Side-chain substitutions in a minibinder against a Zetaproteobacteria methyltransferase

The target was methylated-DNA--[protein]-cysteine S-methyltransferase from Zetaproteobacteria, possibly a single domain of it: MNASDWYTYTSPAGILRYRWNGQCCMQLCLQVKALSQPSTSNPVHDWLQAYFQGEAAALPPLAQPKTQFQARMREALWAIQPGKVMGYGELATMLHSSPRAVGQALGANPLPLLVPCHRVVAASGLGGYSGGLAWKQWLLEFEHQHWADRVADINKMRGDL

The starting design was this 72-residue minibinder: MEKQAESFIIGDNYVVLEWNQNMTGLYAIYILRLKRVGDYWKYLDLDIKSFKTEKQLIKFVKEIKKFLRKLQ

Here is the predicted structure of the unmutated complex.
């Protein structure tokens, strides 16, 4: 029995864990109590390192989605570039589903970050996130800082409205 | 500071302001602009601004709210 397929990665936003079985990433968890199995060189580690440096990298191999709905959801999410967001309503329309069903599927995402469910927001605000609001806020701010072409400006809002 | 949120409807535009202290200690405002499209709200943009002090953030929030209220 392998002692563990699980690895701990220390990011600027906090500690995360992922499960790498030698062939694909099976899970990623953003809510981690202090467990120490240091990350080693593998495709997930390399992607995390590039991502948190604000750099593009090829996705590591990922566990296959369990359903066609999850497969379509991943494709829609990967179309949302870092620094951009999409609403639950629009995503639900694209998937021929409801905002509630989409929200439940996003909450069940076993591969947050790699499958960027943090980029989906509600009409009431940023909305929920399986990793918690602090992680969602950090990720959105980080991506905006590195990839977005906008800064909040009342004069620009005046033109847009 | 505790998370705060407020929304404004201006014609077909829906503007959501959310602000709080983030986990790096900066004070941030998140500005979501959405447009009504049939039965749902389509995202148009996300703007973010961070400040070193709560006073700076609250001043900016007051200015944006004043601007948005004039458009309602």
């Amino acid at each position: 029995m392998n002692a563990s397929d699980w690895y701990t990665y220390t990011s600027p936003a906090g500690i995360l864990r992922y499960r790498w079985n030698g062939q694909c990433c099976m899970q990623l968890c953003l809510q981690v109590k202090a467990l120490s199995q240091p990350s080693t060189s593998n495709p997930v580690h390399d992607w995390l390192q590039a991502y948190f440096q604000g750099e593009a990298a090829a996705l590591p191999p990922l566990a296959q989605p369990k359903t066609q709905f999850q497969a379509r959801m991943r494709e829609a999410l990967w179309a949302i570039q870092p620094g951009k967001v999409m609403g639950y309503g629009e995503l639900a329309t694209m998937l021929h589903s409801s905002p509630r069903a989409v929200g439940q599927a996003l909450g069940a995402n076993p591969l947050p970050l790699l499958v960027p469910c943090h980029r989906v927001v509600a009409a009431s605000g940023l909305g929920g996130y399986s990793g918690g609001l602090a992680w969602k806020q950090w990720l959105l701010e980080f991506e905006h800082q590195h990839w977005a072409d906008r800064v909040a400006d009342i004069n620009k809002m005046r033109g847009d409205l | 500071m505790e998370k705060q949120a407020e929304s404004f409807i201006i014609g077909d535009n829906y503007v959501v302001l959310e602000w709080n202290q983030n986990m790096t200690g900066l004070y941030a405002i998140y500005i979501l602009r959405l447009k009504r499209v049939g039965d749902y709200w389509k995202y148009l943009d996300l703007d973010i601004k961070s400040f070193k002090t709560e006073k700076q953030l609250i001043k900016f929030v007051k200015e944006i709210k004043k601007f948005l209220r004039k458009l309602q």

The site combined two target loop segments, Val85 to Gly87 and Val121 to Leu126, with helical surface at Gly89 to Thr93 and Leu133 to His144. The binder faced it mainly with its strands. All structures and outcomes here were computed rather than measured, so real binding may differ. Each candidate was made from, and compared with, the best design up to that point, which I call the working design.

1. I'd call Tyr30 to Phe plus Tyr40 to Asn neutral for predicted binding, so neither was kept. On binder strand 3, Phe30 still lay against target Leu126 and Gln137 and also reached Glu141, suggesting that the ring could manage without its hydroxyl. On strand 4, Tyr40 had covered target Gly89, Glu90 and Thr93, whereas Asn only grazed Thr93. Opposing effects of the two substitutions could have cancelled.

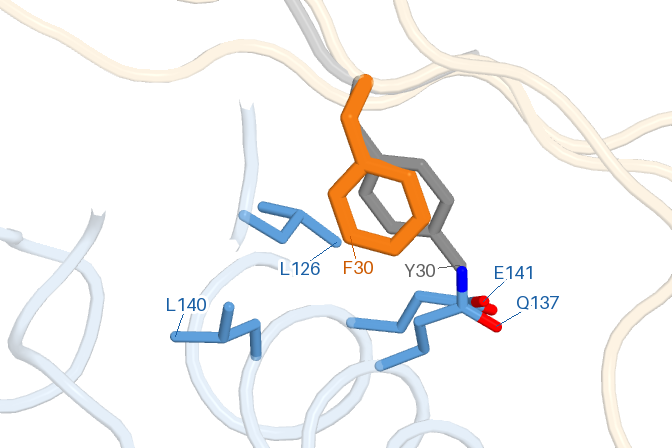
Binder Tyr30 (gray) to Phe (orange), with target Leu126, Gln137, Leu140 and Glu141 in blue. Each close-up shows one of several predicted models, with close polar atoms joined by dashes; the description keeps to bonds found in a majority of the models.

2. With the working design as the baseline, Tyr30 to Asn lowered predicted affinity. Tyrosine had spanned target Leu126 and Gln137, and the Asn variant could not be placed reliably. My inference is that a short polar amide could not replace a ring bridging the target's loop and helix.

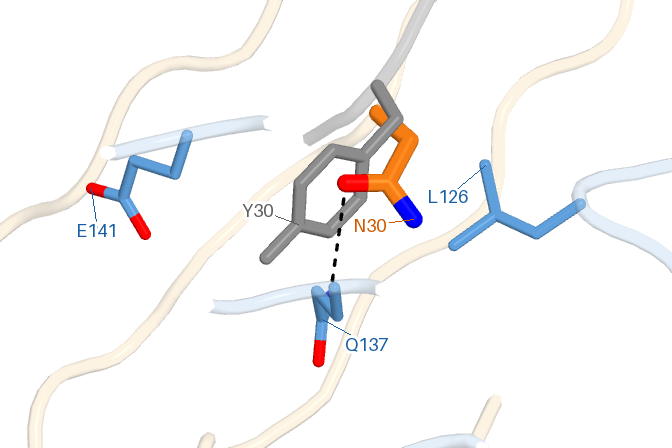
Binder Tyr30 to Asn, beside target Leu126, Gln137 and Glu141.

3. Flagging Tyr40 to Arg: its modelled binding was probably indistinguishable from the working design's. Arginine merely brushed target Gly89 and Thr93, and it did not pair with Glu90 despite the complementary charge. Binder Lys42 also lost its salt bridge to that glutamate. This patch seemed tolerant of lost contacts, and the starting design stayed in place.

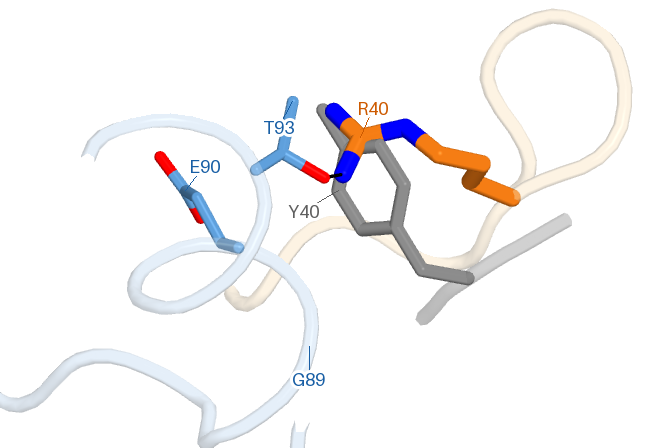
Binder Tyr40 to Arg, with target Gly89, Glu90 and Thr93.

4. For binding to the target, Val16 to Thr was predicted to be beneficial. On strand 2, valine had made only glancing contact with target Ala123, Ser124 and Gly125. Threonine hydrogen-bonded to the Ala123 backbone and rested against Ser124. It has nearly valine's shape and also suits a strand, so the likely gain was a hydroxyl that could satisfy exposed loop backbone. Elsewhere, binder Leu34 reached target Ala123, while binder Asp45 lost its salt bridge to target Arg150. Thr16 was carried forward.

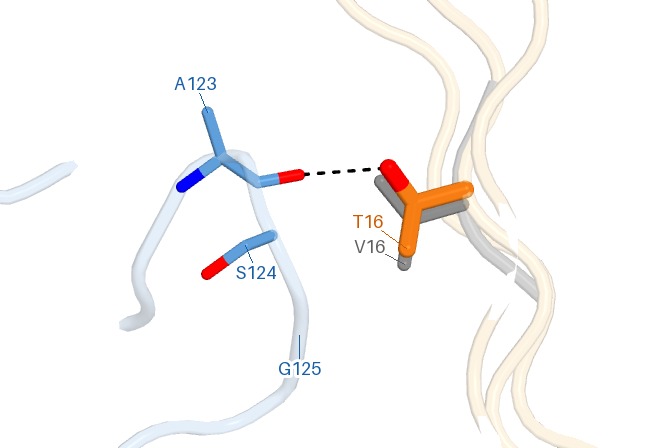
Binder Val16 to Thr, next to target Ala123, Ser124 and Gly125.

5. I'd call Leu46 to Glu a loser for predicted binding, by a wide margin. This strand 4 leucine had sat against target Val85, and no trustworthy pose emerged with glutamate. Putting a carboxylate against a hydrophobic side chain probably meant shedding water with little compensation.

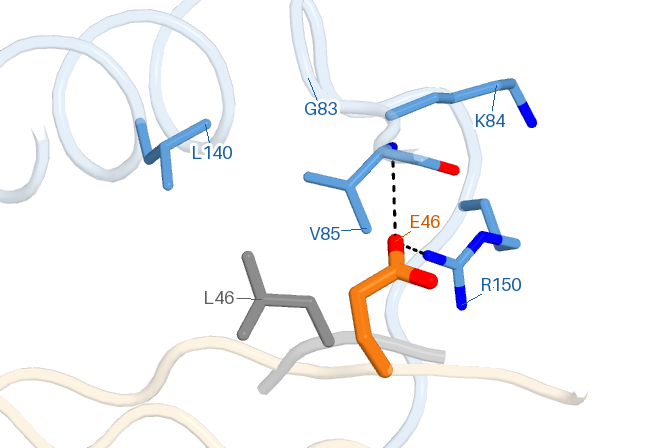
Binder Leu46 to Glu, with target Gly83, Lys84, Val85, Leu140 and Arg150.

6. Relative to the working design, Tyr40 to Asn raised predicted affinity, and it was kept. Tyrosine had been touching target Glu90 and Thr93, while asparagine made no consistent contact, so the contacts did not explain the gain. Unlike in candidate 1, the substitution came alone and on a binder carrying Thr16.

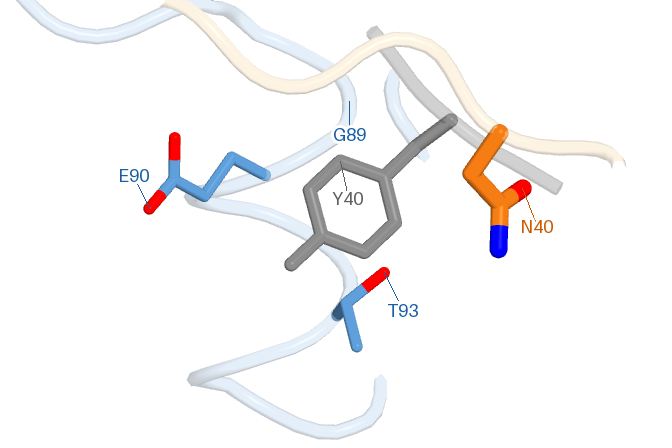
Binder Tyr40 to Asn, with target Gly89, Glu90 and Thr93.

7. Flagging Met23 to Trp: probably far looser than the working design, by prediction. From a binder loop, methionine had nestled against target Ala134 and Trp138. Tryptophan retained both and added Ala13, but binder Leu32 lost target Leu126 and binder Asp47 lost its hydrogen bond to target His144. The rigid indole may have shifted the binder where flexible methionine could adapt.

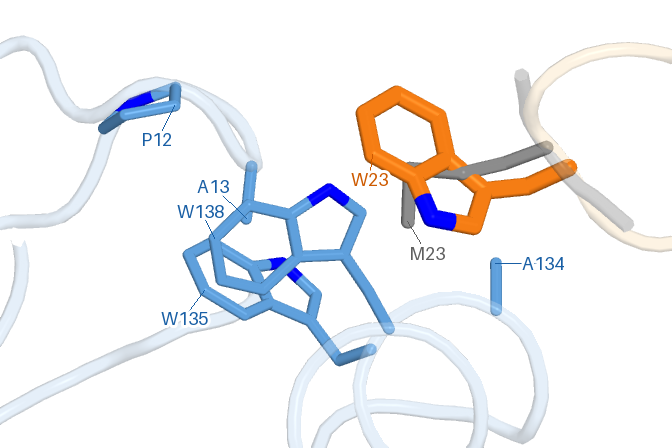
Binder Met23 to Trp, among target Pro12, Ala13, Ala134, Trp135 and Trp138.

8. For predicted binding, Ile31 to Ala together with Leu46 to Thr was very harmful. Ile31, on strand 3, had contacted target Met157, and Leu46 had lain against target Val85 and Leu140. The new complex was too uncertain to read. Both substitutions removed hydrophobic surface, a plausible cause, but I could not divide the blame between them.

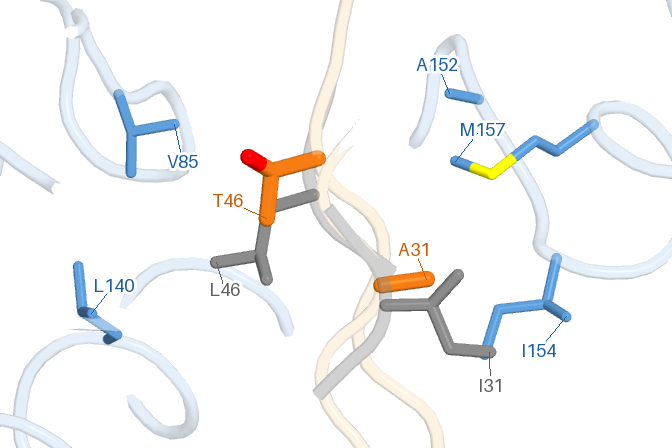
Binder Leu46 to Thr and Ile31 to Ala, with target Val85, Leu140, Ala152, Ile154 and Met157.

9. I'd call Thr24 to Val plus Tyr30 to Met a heavy loser for modelled binding. In the binder loop, Val24 turned a faint contact with target Trp138 into proper packing. Tyr30, however, had been covering target Leu126, Gln137 and Glu141 and hydrogen-bonding to the last, and methionine held only Leu126. Losing the ring would fit candidate 2 as an explanation, although Val24 was never tested alone.

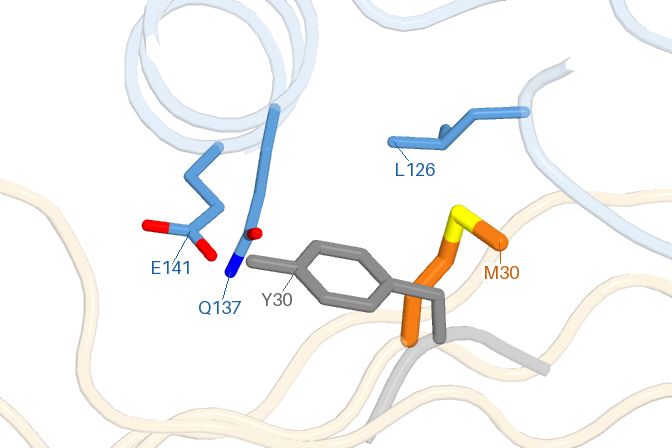
Binder Tyr30 to Met, beside target Leu126, Gln137 and Glu141.

10. Against the working design, Leu46 to Pro sharply lowered expected affinity. Leucine's packing with target Val85 and Leu140 gave way to a complex with no dependable arrangement. Proline has less reach, lacks a backbone NH and fits strands poorly, so it may have disturbed the binder's sheet as well as the contact.

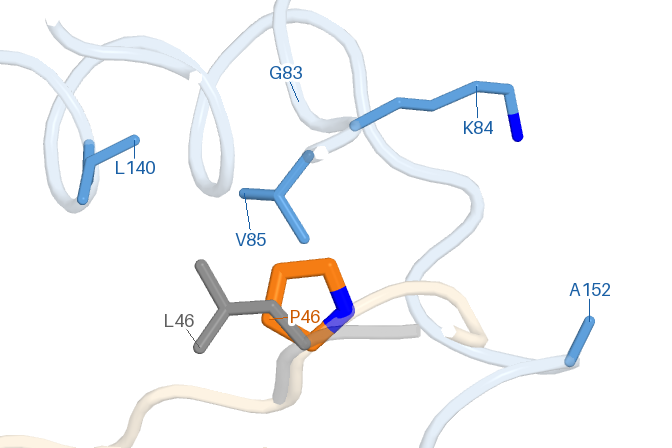
Binder Leu46 to Pro, with target Gly83, Lys84, Val85, Leu140 and Ala152.

11. Flagging Asn22 to Asp: probably looser than the working design in the prediction. On strand 2, the asparagine amide had hydrogen-bonded to target Glu141. Aspartate is about the same size, but it replaced that donor with a negative charge beside the glutamate, making repulsion a likely cause. Nearby, binder Asn20 also lost its hydrogen bond to target Gln137.

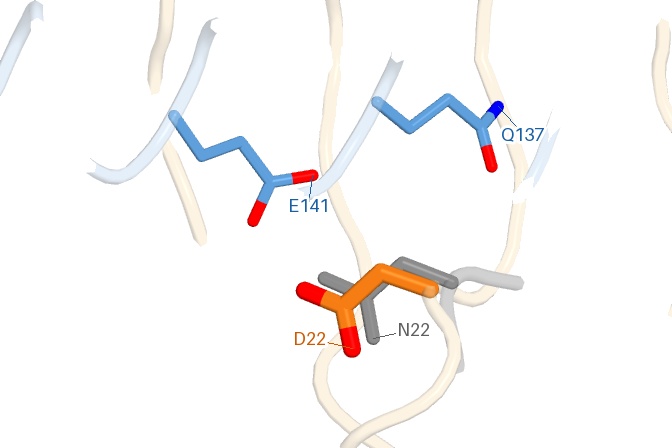
Binder Asn22 to Asp, with target Gln137 and Glu141.

12. For computed binding, Tyr43 to Ala was beneficial, and it joined the working design. This strand 4 tyrosine had touched target Val85, Met86, Gly87 and Val121 and hydrogen-bonded to the Ala122 backbone. Alanine kept only Val85 and Met86. Meanwhile, binder Asn40 gained a hydrogen bond to target Thr93, binder Lys42 met target Glu90, and binder Leu32 moved from target Gly125 and Leu126 to Val121. Perhaps the bulky ring had kept its neighbours from settling.

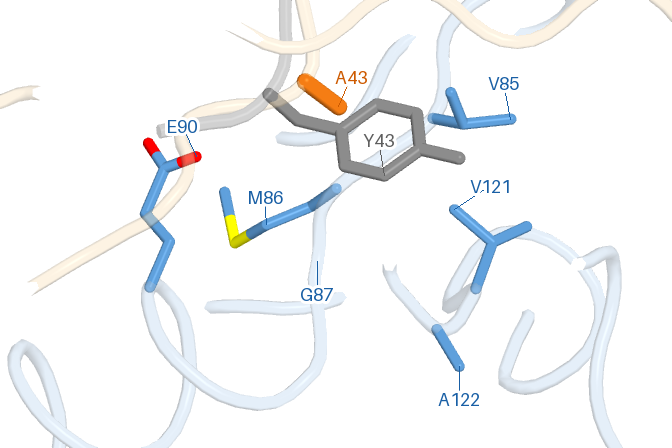
Binder Tyr43 to Ala, with target Val85, Met86, Gly87, Glu90, Val121 and Ala122.

13. I'd call Leu32 to Ile a loser for predicted binding. On strand 3, leucine had rested on target Val121, and isoleucine kept that contact while adding Gly125 and Leu126. The contacts alone did not account for the loss, though branching closer to the backbone might have fitted this loop less comfortably.

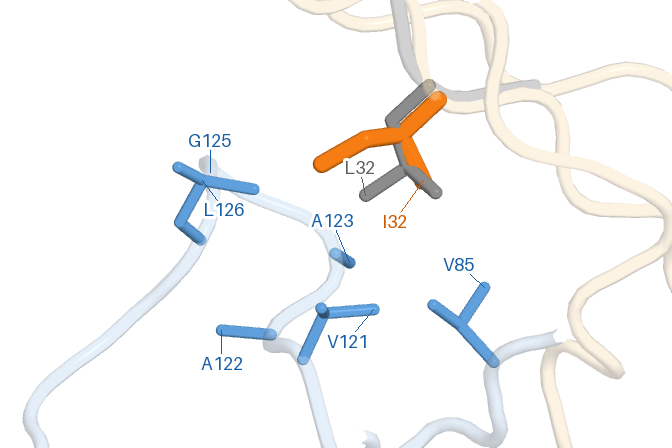
Binder Leu32 to Ile, with target Val85, Val121, Ala122, Ala123, Gly125 and Leu126.

14. With the working design as the baseline, Asn20 to Leu plus Asn22 to Lys greatly lowered predicted affinity. The strand 2 asparagines had hydrogen-bonded to target Gln137 and Glu141, respectively. Leu20 now simply leaned on Gln137, while Lys22 formed a salt bridge with Glu141. Binder Glu18 lost its packing against target Leu126, and binder Met23 left target Trp138. Either substitution could have been responsible, but a favorable charge pair did not rescue the combination.

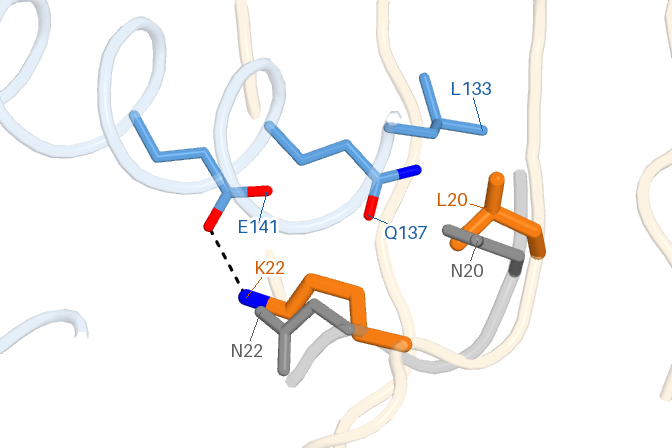
Binder Asn22 to Lys and Asn20 to Leu, with target Leu133, Gln137 and Glu141.

15. Flagging Leu46 to Asn: expected to be much looser than the working design. Asparagine still touched target Val85 and found a hydrogen bond to the Gly83 backbone, but it lost Leu140. Binder Tyr30 also came away from target Gln137. Since the two side chains are broadly similar in shape, this pointed to a need for hydrophobic character at position 46.

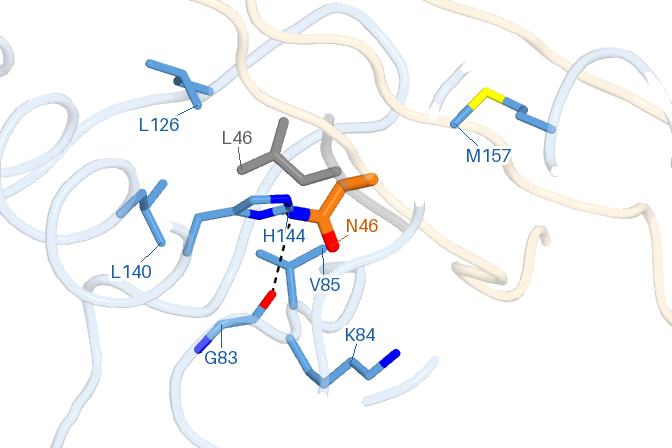
Binder Leu46 to Asn, with target residues including Gly83, Val85, Leu140 and His144.

16. For predicted binding, Phe67 to Val was inconsequential, and it was not adopted. On the binder's helix, phenylalanine had contacted target Met157 and Arg158, whereas valine contacted Ile154 and Arg158. These residues lay near the target's C-terminus, outside the main site, which may explain the tolerance for a smaller side chain.

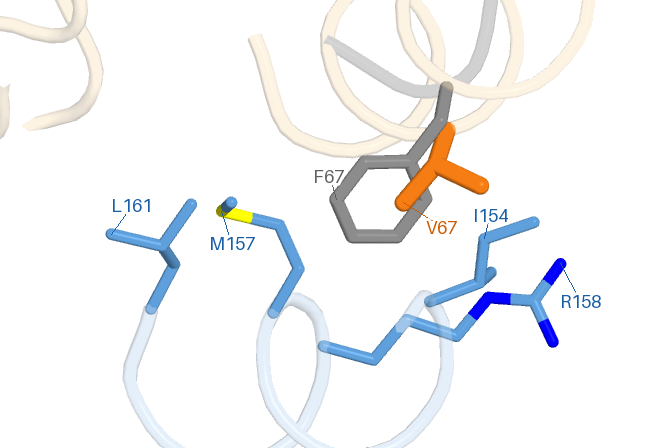
Binder Phe67 to Val, with target Ile154, Met157, Arg158 and Leu161.

17. I'd call Asn22 to Gly a big loser for computed binding. The hydrogen bond to target Glu141 disappeared, leaving only a slight touch on Gln137. No charge was introduced this time, which suggested that the amide itself mattered. Glycine's flexibility may also have loosened the end of the strand.

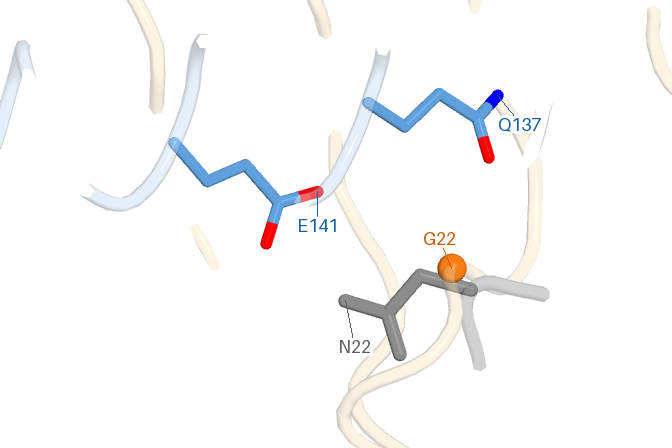
Binder Asn22 to Gly, with target Gln137 and Glu141.

18. Compared with the working design, Tyr14 to Met plus Asn40 to Tyr raised predicted affinity, and both were kept. On strand 2, Met14 lay against target Ala123 as tyrosine had. Position 40 traded a hydrogen bond to target Thr93 for ring packing across Gly89, Glu90 and Thr93, while binder Ala43 lost target Val85. The broader packing may have helped, but the opposite substitution had been favored in candidate 6, so neither change could be credited alone.

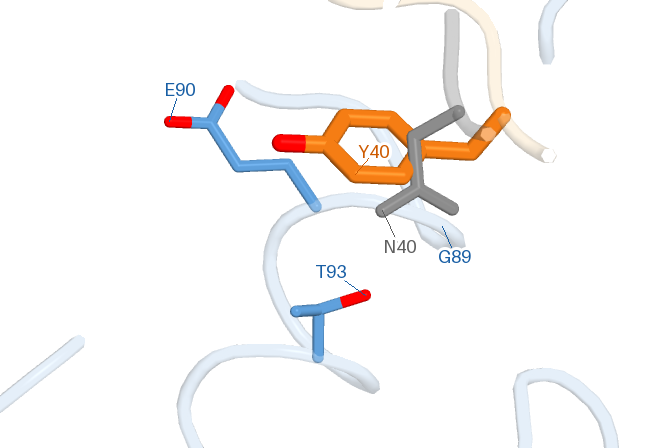
Binder Asn40 to Tyr, with target Gly89, Glu90 and Thr93.

The best design overall was candidate 18: MEKQAESFIIGDNMVTLEWNQNMTGLYAIYILRLKRVGDYWKALDLDIKSFKTEKQLIKFVKEIKKFLRKLQ

It differed from the start by Tyr14 to Met, Val16 to Thr and Tyr43 to Ala, with position 40 back at tyrosine. Its predicted binding was far better than the starting design's, and its interface was modelled with confidence.

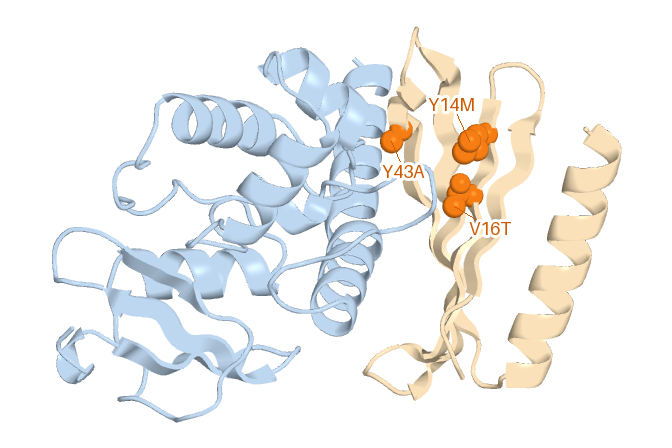
The whole final complex, with the target pale blue, the binder pale orange and the side chains that differ from the start as orange spheres.

For this target, the predictions favored a binder with leucine at 46 against target Val85 and Leu140, an aromatic ring at 30 across target Leu126 and Gln137, and asparagine at 22 hydrogen-bonding to target Glu141. They also favored threonine at 16 for the target's Ala123 backbone, a small side chain at 43, methionine over tryptophan at 23 and leucine over isoleucine at 32. Binder Met14 and Asn20 belonged to the best design but were never varied alone. Position 67 tolerated valine, and the preference at 40 remained unsettled.

The predictions argued against polar residues or proline at 46, losing the ring at 30, and an acid or glycine at 22. Extra contacts were an unreliable guide, so I would choose side chains here by how well their size and polarity match the target surface.